# A nanobody against a pyridoxamine 5'-phosphate oxidase family protein

The starting design is a 126-residue nanobody (VHH) modelled against a pyridoxamine 5'-phosphate oxidase family protein from Pseudomonadota, possibly one domain of it. All structures and binding effects here are computed, not measured.

Target sequence: MAKLTSQALEAWNNHDERMVLTTTSQDNAPNSIWVICAKLINDDQFVIANNAFSKTLQNINLGSRGSLLYIAPERESYQVKGTLEYHTDGPIYDDMKIWLDPKFPGKGALVLNIEEVYYGAEQVV

Starting nanobody: QVQLVESGGGLVQAGDSLRLSCAASGRSIRNKEMGWFRQALGKEREFVAVITWFLDDTYYTDSVKGRFTISRDNAKNTVYLQMNSLKPEDTAVYYCARAAGYGINPRNPNGGYVYWGQGTQVTVSS

Predicted complex (target, then binder):
Amino acid sequence: MAKLTSQALEAWNNHDERMVLTTTSQDNAPNSIWVICAKLINDDQFVIANNAFSKTLQNINLGSRGSLLYIAPERESYQVKGTLEYHTDGPIYDDMKIWLDPKFPGKGALVLNIEEVYYGAEQVV
Amino acid sequence: QVQLVESGGGLVQAGDSLRLSCAASGRSIRNKEMGWFRQALGKEREFVAVITWFLDDTYYTDSVKGRFTISRDNAKNTVYLQMNSLKPEDTAVYYCARAAGYGINPRNPNGGYVYWGQGTQVTVSS
């Protein structure tokens, strides 16, 4: 499991509110959604709250890998790619329900395990 | 690198007012969750006030409602805590904090706040 670089982490700590999560169907059709509620754990996993997944959840349940795109001011754009795990109970889900603002439904916790990190077009991890 | 520096603390009498400032550098506080927390001697750090990323909505711990006001000035990159009608129970080190993410529980000091100031002491004598 890979970790963010110092630069990617600093950008993460300062990212804009909306990020893009992309998954693919079994026919390789991409589906991109805006996500807001996410937390980085141990610099190697993102946990993204499922507040309103639809086709994204279908893709996850069929084994899609994931891509998370985030940006900090001054165009510091990062893409993180990796494997996805989805939890509706257990320790990861319970922890998400603690850090997530209770006004959000938090129907499940999507884990993105970091494998590759890109700064724009350059692979840095 | 974000740095937060609190100022405006001091020794005051019960009933007095103080205004704390938290000057941020390195990155803007615009549209970020910014909070004030406090830690009294021998106690755990507790939530005091937050100004949220969404519409600058504000929330306060019950014991300070009506007496404390959090605000921000984006042009000065500064967060304030106006503390009126101070009580001895308000004695603590006050910390400013800034969140990394969004949609976090703003009342949880251990949830999403990644940048913290050094703290400023407020002492309220009877």
């Amino acid at each position: 499991m890979a970790k963010l670089t110092s630069q990617a982490l600093e950008a993460w700590n300062n990212h804009d509110e909306r990020m893009v999560l992309t998954t693919t169907s079994q026919d390789n059709a991409p589906n991109s959604i805006w996500v807001i509620c996410a937390k980085l754990i141990n610099d190697d996993q993102f946990v993204i709250a499922n507040n309103a997944f639809s086709k994204t959840l279908q893709n996850i349940n069929l084994g899609s890998r994931g891509s998370l795109l985030y940006i900090a001011p001054e165009r510091e754009s990062y893409q993180v790619k990796g494997t996805l795990e989805y939890h509706t109970d257990g320790p990861i889900y319970d922890d998400m329900k603690i850090w997530l603002d209770p006004k959000f439904p938090g129907k499940g916790a999507l884990v993105l395990n970091i494998e590759e990190v890109y700064y724009g077009a350059e692979q840095v991890v | 690198q974000v740095q937060l520096v609190e100022s405006g603390g001091g020794l005051v009498q019960a009933g007095d007012s103080l205004r704390l400032s938290c000057a941020a550098s390195g990155r803007s506080i615009r549209n970020k969750e910014m909070g004030w927390f406090r830690q009294a001697l021998g106690k755990e750090r507790e939530f005091v006030a937050v100004i949220t990323w969404f519409l600058d909505d504000t929330y306060y711990t019950d014991s300070v409602k009506g007496r404390f006001t959090i605000s921000r000035d984006n042009a000065k990159n500064t967060v304030y805590l106006q503390m009126n009608s101070l009580k001895p129970e308000d004695t603590a080190v006050y910390y400013c904090a800034r969140a990394a993410g969004y949609g976090i529980n703003p009342r949880n000091p251990n949830g999403g706040y990644v940048y913290w100031g050094q703290g400023t002491q407020v002492t309220v004598s009877s």

Numbering is sequential along each chain, not by an antibody scheme. The nanobody sits mainly on its CDR3, which runs from the target's helical Asn13 and Asn14, over the His15–Glu17 loop, to Lys39 and the Trp99–Pro102 stretch. CDR1 adds salt bridges and a hydrogen bond, and CDR2 touches target Glu17. Each candidate is compared with the parent, the best design up to that point.

## CDR3 and the target's loops

The first candidate carries G101P and N105M in CDR3, and its predicted affinity falls far below the parent's. Binder Gly101 only grazes target His15, while Asn105 makes a backbone hydrogen bond with target Trp99 and rests against Pro102. The mutant has no reliable placement on the target. Proline may restrict a bend the loop needs, but methionine could equally be responsible.

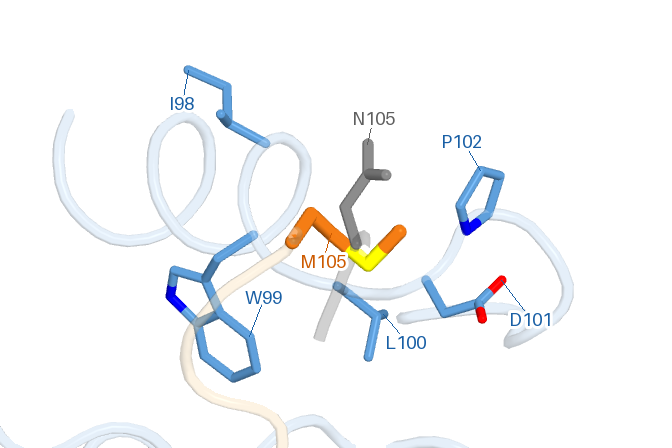
N105M near target Trp99, Asp101 and Pro102, with the old side chain in gray, the new one in orange and target residues in blue. In every panel, a dashed line is a polar contact in that particular model; the text goes by what most predictions agree on, which may be fewer bonds.

Once W53F in CDR2 and Y102T in CDR3 are adopted, the binder is predicted to bind much more loosely. In the parent, Trp53 lies against target Glu17, and Tyr102 hydrogen-bonds to the target's His15 backbone while covering His15, Asp16, Glu17 and Ile36. Both mutations shrink side chains over the same loop, which may be why no dependable complex emerges.

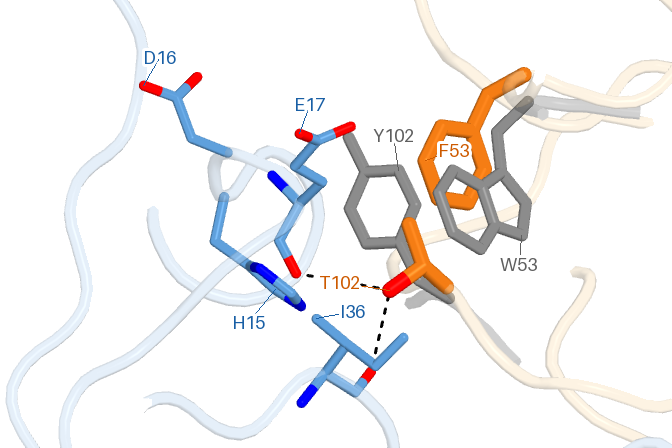
Y102T and W53F beside target His15, Asp16, Glu17 and Ile36.

As a result of R98L and Y102R in CDR3, much of the predicted affinity is lost. Binder Arg98 hydrogen-bonds to the target's Asn13 backbone and to Asn14, which a leucine side chain cannot do. Arginine at 102 might seem to suit the acidic loop, but it gives up tyrosine's flat ring. The binding position becomes uncertain, and the two effects cannot be separated.

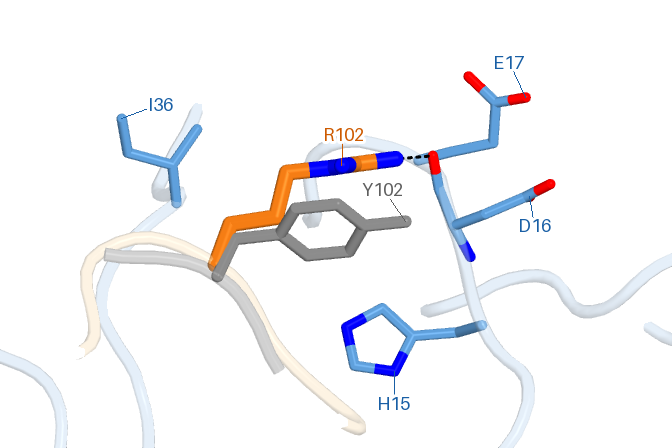
Y102R beside target His15, Asp16, Glu17 and Ile36.

## The Glu10–Asn14 helix and the Lys39 strand

If the binder takes on A100N in CDR3, its engagement with the target will likely be preserved at about the same level. Asparagine keeps alanine's contact with target Asn13 and adds a hydrogen bond to it. The binder backbone also gains bonds from position 100 to target His15 and from Gln1 to target Glu10. These may only repay the cost of displacing water, and the parent stays unchanged.

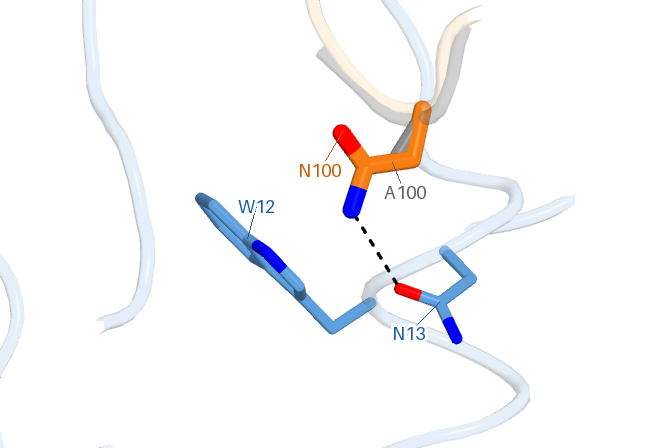
A100N next to target Trp12 and Asn13.

Introduced together, R27N in CDR1 and A99Y in CDR3 are a large setback for predicted binding. Binder Arg27 forms salt bridges with target Glu10 and Glu76 and leans on Asn14, whereas Ala99 hardly reaches target Asn13. No trustworthy arrangement is found for the mutant. Lost charge pairing and crowding by tyrosine are both plausible causes.

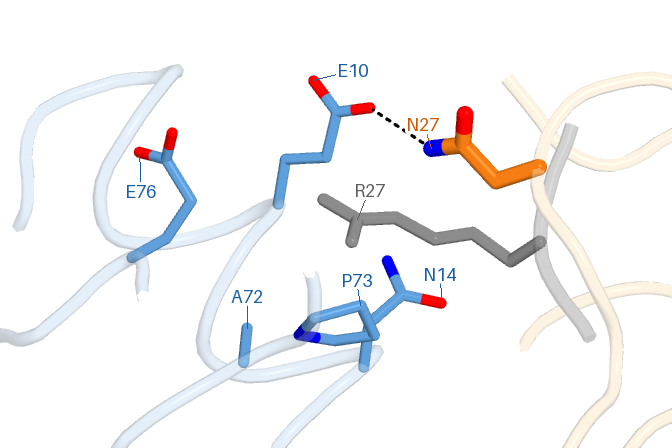
R27N near target Glu10, Asn14 and Glu76.

The next candidate has G111S in CDR3, and its predicted affinity rises above the parent's. Serine keeps glycine's backbone hydrogen bond to target Lys39 and adds contact with target Trp99. A small side chain seems to fill spare room here, and may also steady the loop. This candidate becomes the parent.

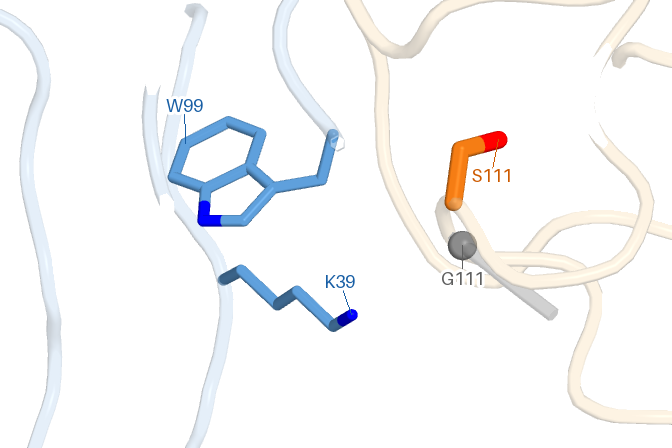
G111S with target Lys39 and Trp99.

With A100N added to this new parent, the binder is expected to bind about as before. Asn100 again hydrogen-bonds to target Asn13 and, through its backbone, to His15. The extra bonds bring no clear benefit, so the mutation is not kept.

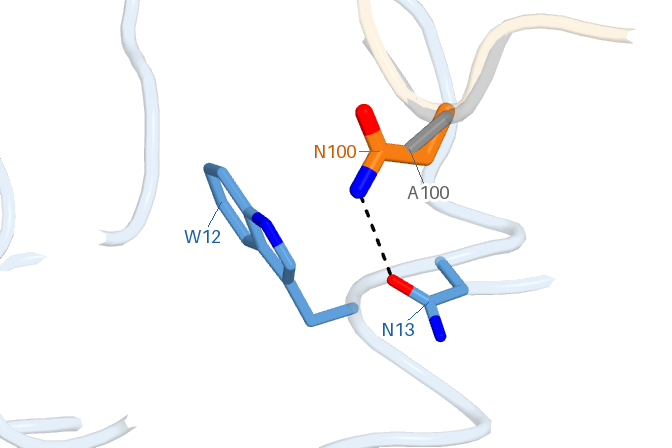
A100N in the Ser111 background, next to target Trp12 and Asn13.

With K32L in CDR1 and V114H in CDR3, a large share of the computed affinity is lost. Binder Lys32 donates a hydrogen bond to the target's His15 backbone, and Val114 sits against target Asn13. Leucine has no side-chain donor and histidine is bulkier than valine, so either could explain why the complex is no longer well defined.

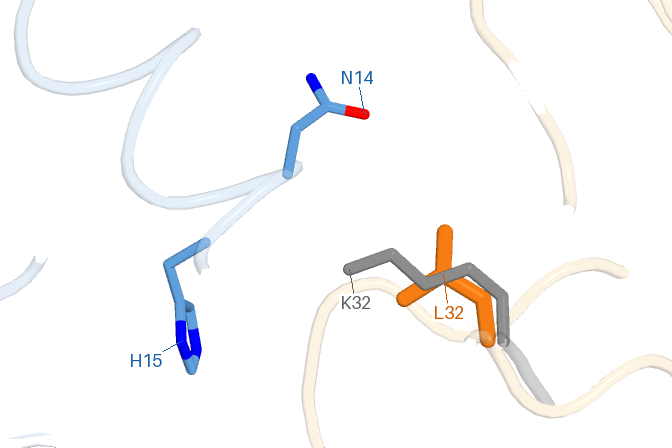
K32L beside target Asn14 and His15.

## The middle of CDR3 and target Trp99

If the binder takes on Y102A and N105R, its engagement will likely be severely impaired. Alanine removes the ring that covers the target's His15–Glu17 loop, and arginine puts a long, charged side chain where asparagine meets target Pro102. The mutant cannot be placed with confidence, and the loss cannot be assigned to either mutation alone.

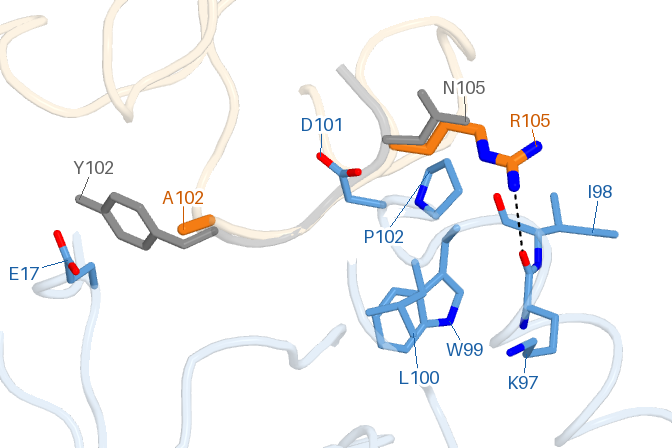
Y102A and N105R with target Glu17, Trp99, Asp101 and Pro102.

Introduced alone, N105I is a setback for predicted binding. The backbone bond to target Trp99 survives, but the side chain meets target Asp101 instead of Pro102, and binder Ser111 loses its contact with Trp99. Other contacts appear: binder Asp57 forms a salt bridge with target Lys103, Ile104 meets target Trp99, and Tyr115 bonds to target Glu10. They do not compensate, perhaps because branched isoleucine shifts the loop from a better fit.

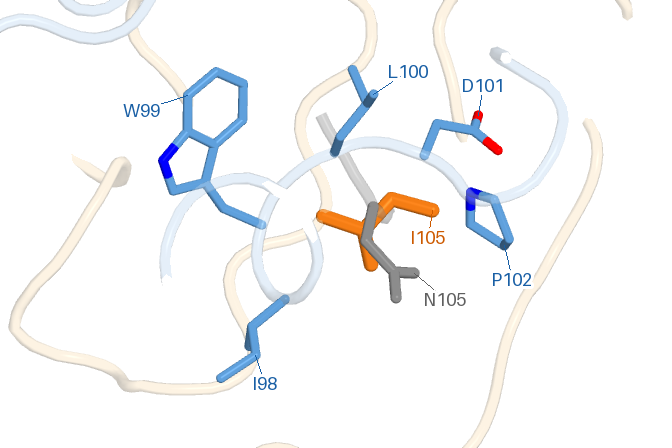
N105I near target Trp99, Asp101 and Pro102.

The candidate with N105S and the reversion S111G has lower predicted affinity than the parent. The backbone bonds to target Trp99 and Lys39 remain, but position 105 loses its contact with target Pro102 and position 111 its contact with Trp99. Undoing G111S could explain the drop by itself, so the effect of Ser105 is unresolved.

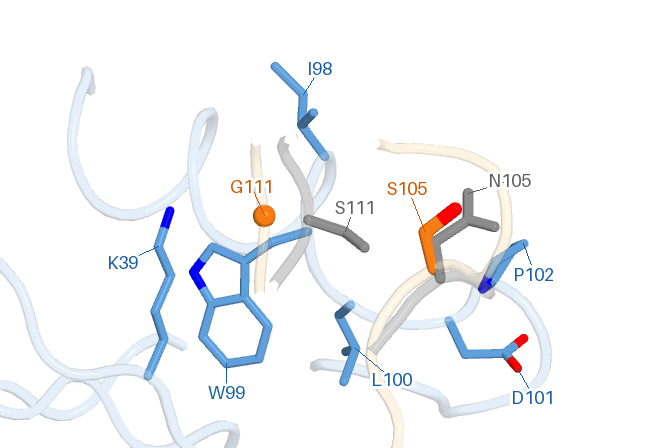
N105S and S111G with target Lys39, Trp99 and Pro102.

Once I104F and Y115F are adopted in CDR3, the binder is predicted to bind more tightly. Binder Ile104 only skims target Trp99, Leu100 and Asp101, whereas phenylalanine settles against Ala38, Lys39 and Trp99. Phe115 stays on target Asn13 but gives up tyrosine's hydrogen bond to Asn14. Binder Lys32 gains a bond to the Asn14 backbone, and Val114 leaves Asn13. Filling the space beside Trp99 is an appealing explanation, though neither mutation is tested alone. Both pass into the parent.

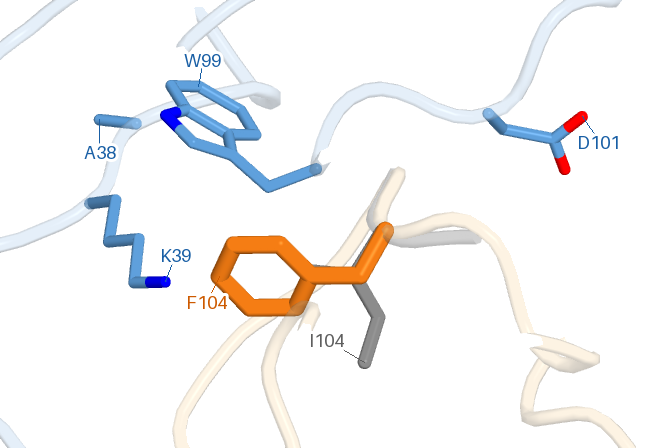
I104F with target Ala38, Lys39, Trp99 and Asp101.

As a result of N105Y, predicted affinity drops sharply. Tyrosine lies against target Trp99, but the backbone bond to that residue and the Pro102 contact disappear. Binder Ser111 also loses both Lys39 and Trp99, while Trp53 picks up target Ile36. The ring seems to displace this part of CDR3.

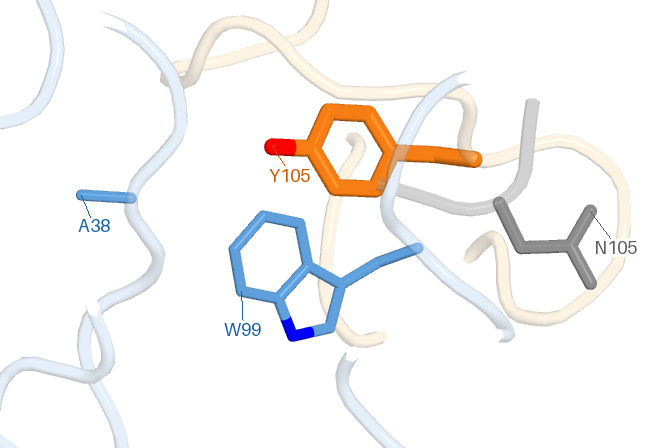
N105Y near target Ala38 and Trp99, with the old binder laid onto the new pose.

## The Glu17 loop, the Ala38 strand and CDR1

If the binder takes on Y102T alone, its engagement will likely be impaired. Threonine only brushes target Glu17, Ile36 and Cys37, losing tyrosine's hydrogen bond to the His15 backbone and its cover of the loop. Binder Val114 regains target Asn13, which does not make up the difference. The aromatic ring, its hydroxyl or both appear to matter.

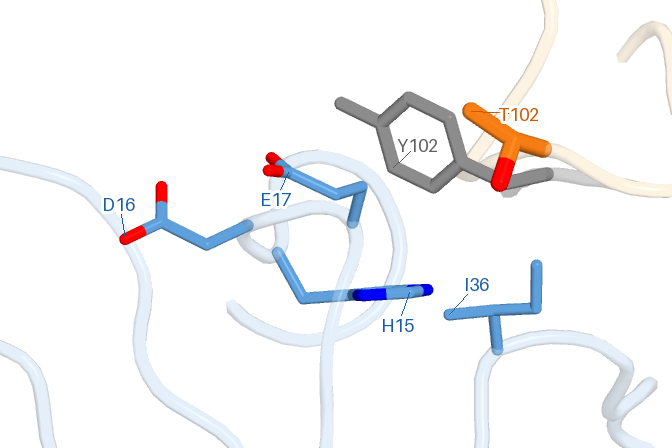
Y102T beside target His15, Asp16, Glu17 and Ile36.

Introduced together, A100N and F104Y are an improvement for predicted binding. Binder Asn100 adds its hydrogen bond to target Asn13. Tyr104 keeps the ring against target Lys39 and Trp99 and hydrogen-bonds to the Ala38 backbone, while binder Trp53 gains contact with target Ile36. The earlier neutral results for A100N hint at the new hydroxyl, but they come from different parents and F104Y is not isolated. Both mutations are carried forward.

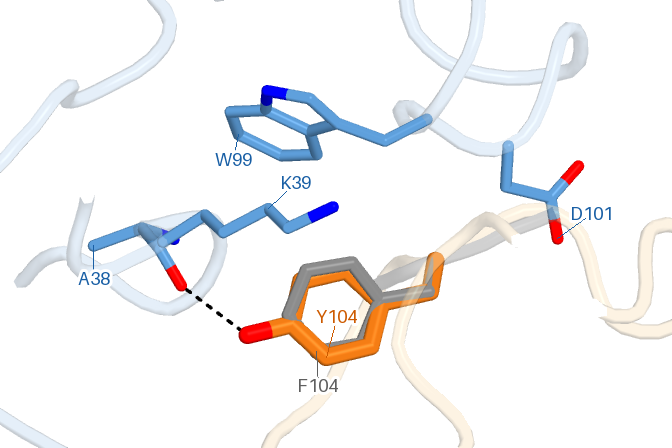
F104Y with target Ala38, Lys39, Trp99 and Asp101.

The candidate with G103H and Y104Q in CDR3 has far lower predicted affinity than the parent. Histidine keeps glycine's backbone bond to target Asp101, hydrogen-bonds to Glu17, and contacts the target's Glu17, Ile36, Cys37 and Phe104. Glutamine, however, loses the Ala38 bond and only just reaches Lys39 and Trp99, and binder Trp53 leaves Ile36. The missing ring may outweigh histidine's contacts, or histidine may itself strain the loop.

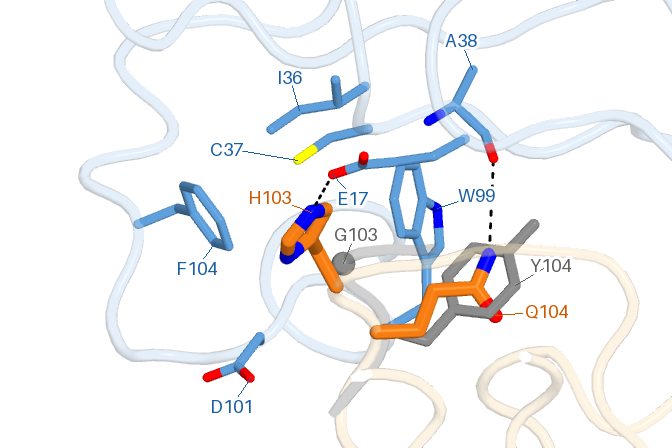
G103H and Y104Q among target Glu17, Ile36, Cys37, Ala38, Trp99 and Asp101.

Once E33Q in CDR1 is adopted, the binder is predicted to bind more tightly. Neither glutamate nor glutamine makes lasting contact with the target, and the only gain is closer contact between binder Tyr104 and target Ala38. The contacts do not readily explain the result, though removing a negative charge might ease repulsion from the target's acidic residues. The mutation is kept.

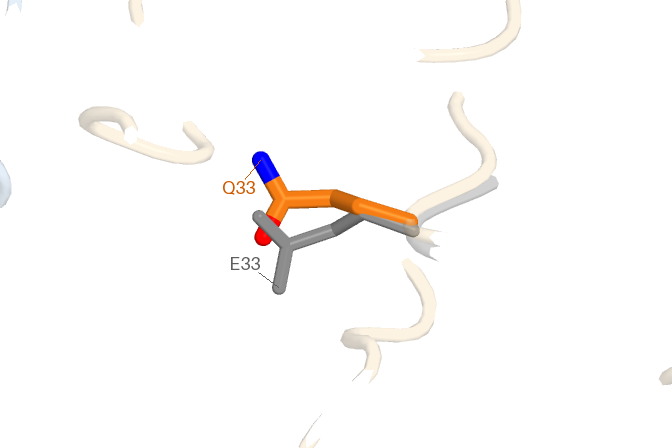
E33Q on the binder, with no target residue close enough to be drawn.

## The final design

The best design combines E33Q, A100N, I104Y, G111S and Y115F. Its predicted binding is far better than the start's, and its interface is modelled with confidence.

Final nanobody: QVQLVESGGGLVQAGDSLRLSCAASGRSIRNKQMGWFRQALGKEREFVAVITWFLDDTYYTDSVKGRFTISRDNAKNTVYLQMNSLKPEDTAVYYCARANGYGYNPRNPNSGYVFWGQGTQVTVSS

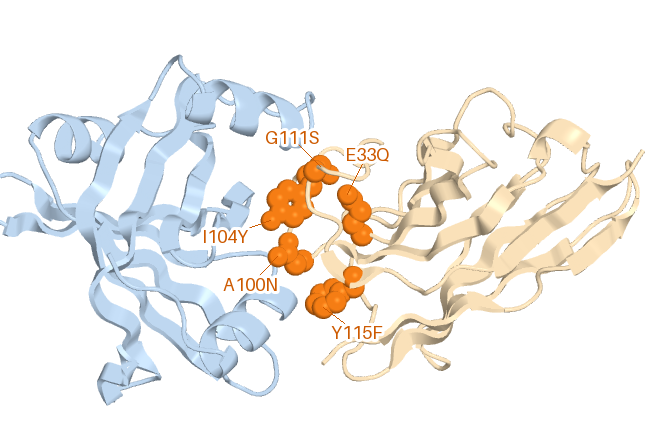
The whole final complex, with the target in pale blue, the binder in pale orange and side chains that differ from the start as orange spheres.

## What the target wants from a binder

The predictions favor aromatic residues at two CDR3 positions: Tyr102 covering the target's His15–Glu17 loop, and Tyr104 lying against target Lys39 and Trp99 while bonding to the Ala38 backbone. Binder Gly103 and Asn105 make backbone bonds with target Asp101 and Trp99, and Asn105 also meets Pro102. A small serine at 111 is preferred to glycine, and neutral glutamine at 33 to glutamate.

Around the target's Glu10–Asn14 helix, the favored design keeps binder Arg27 for salt bridges to Glu10 and Glu76, with Lys32 and Arg98 as hydrogen-bond donors. These are replaced only in paired mutations, so their individual importance is uncertain. Binder Asn100 and Phe115 sit against target Asn13 without a demonstrated benefit of their own.

The predictions argue against removing the rings at binder positions 102 and 104, and against branched or bulky replacements for Asn105. They also give little reason to chase extra contacts, especially at the expense of the existing fit of CDR3.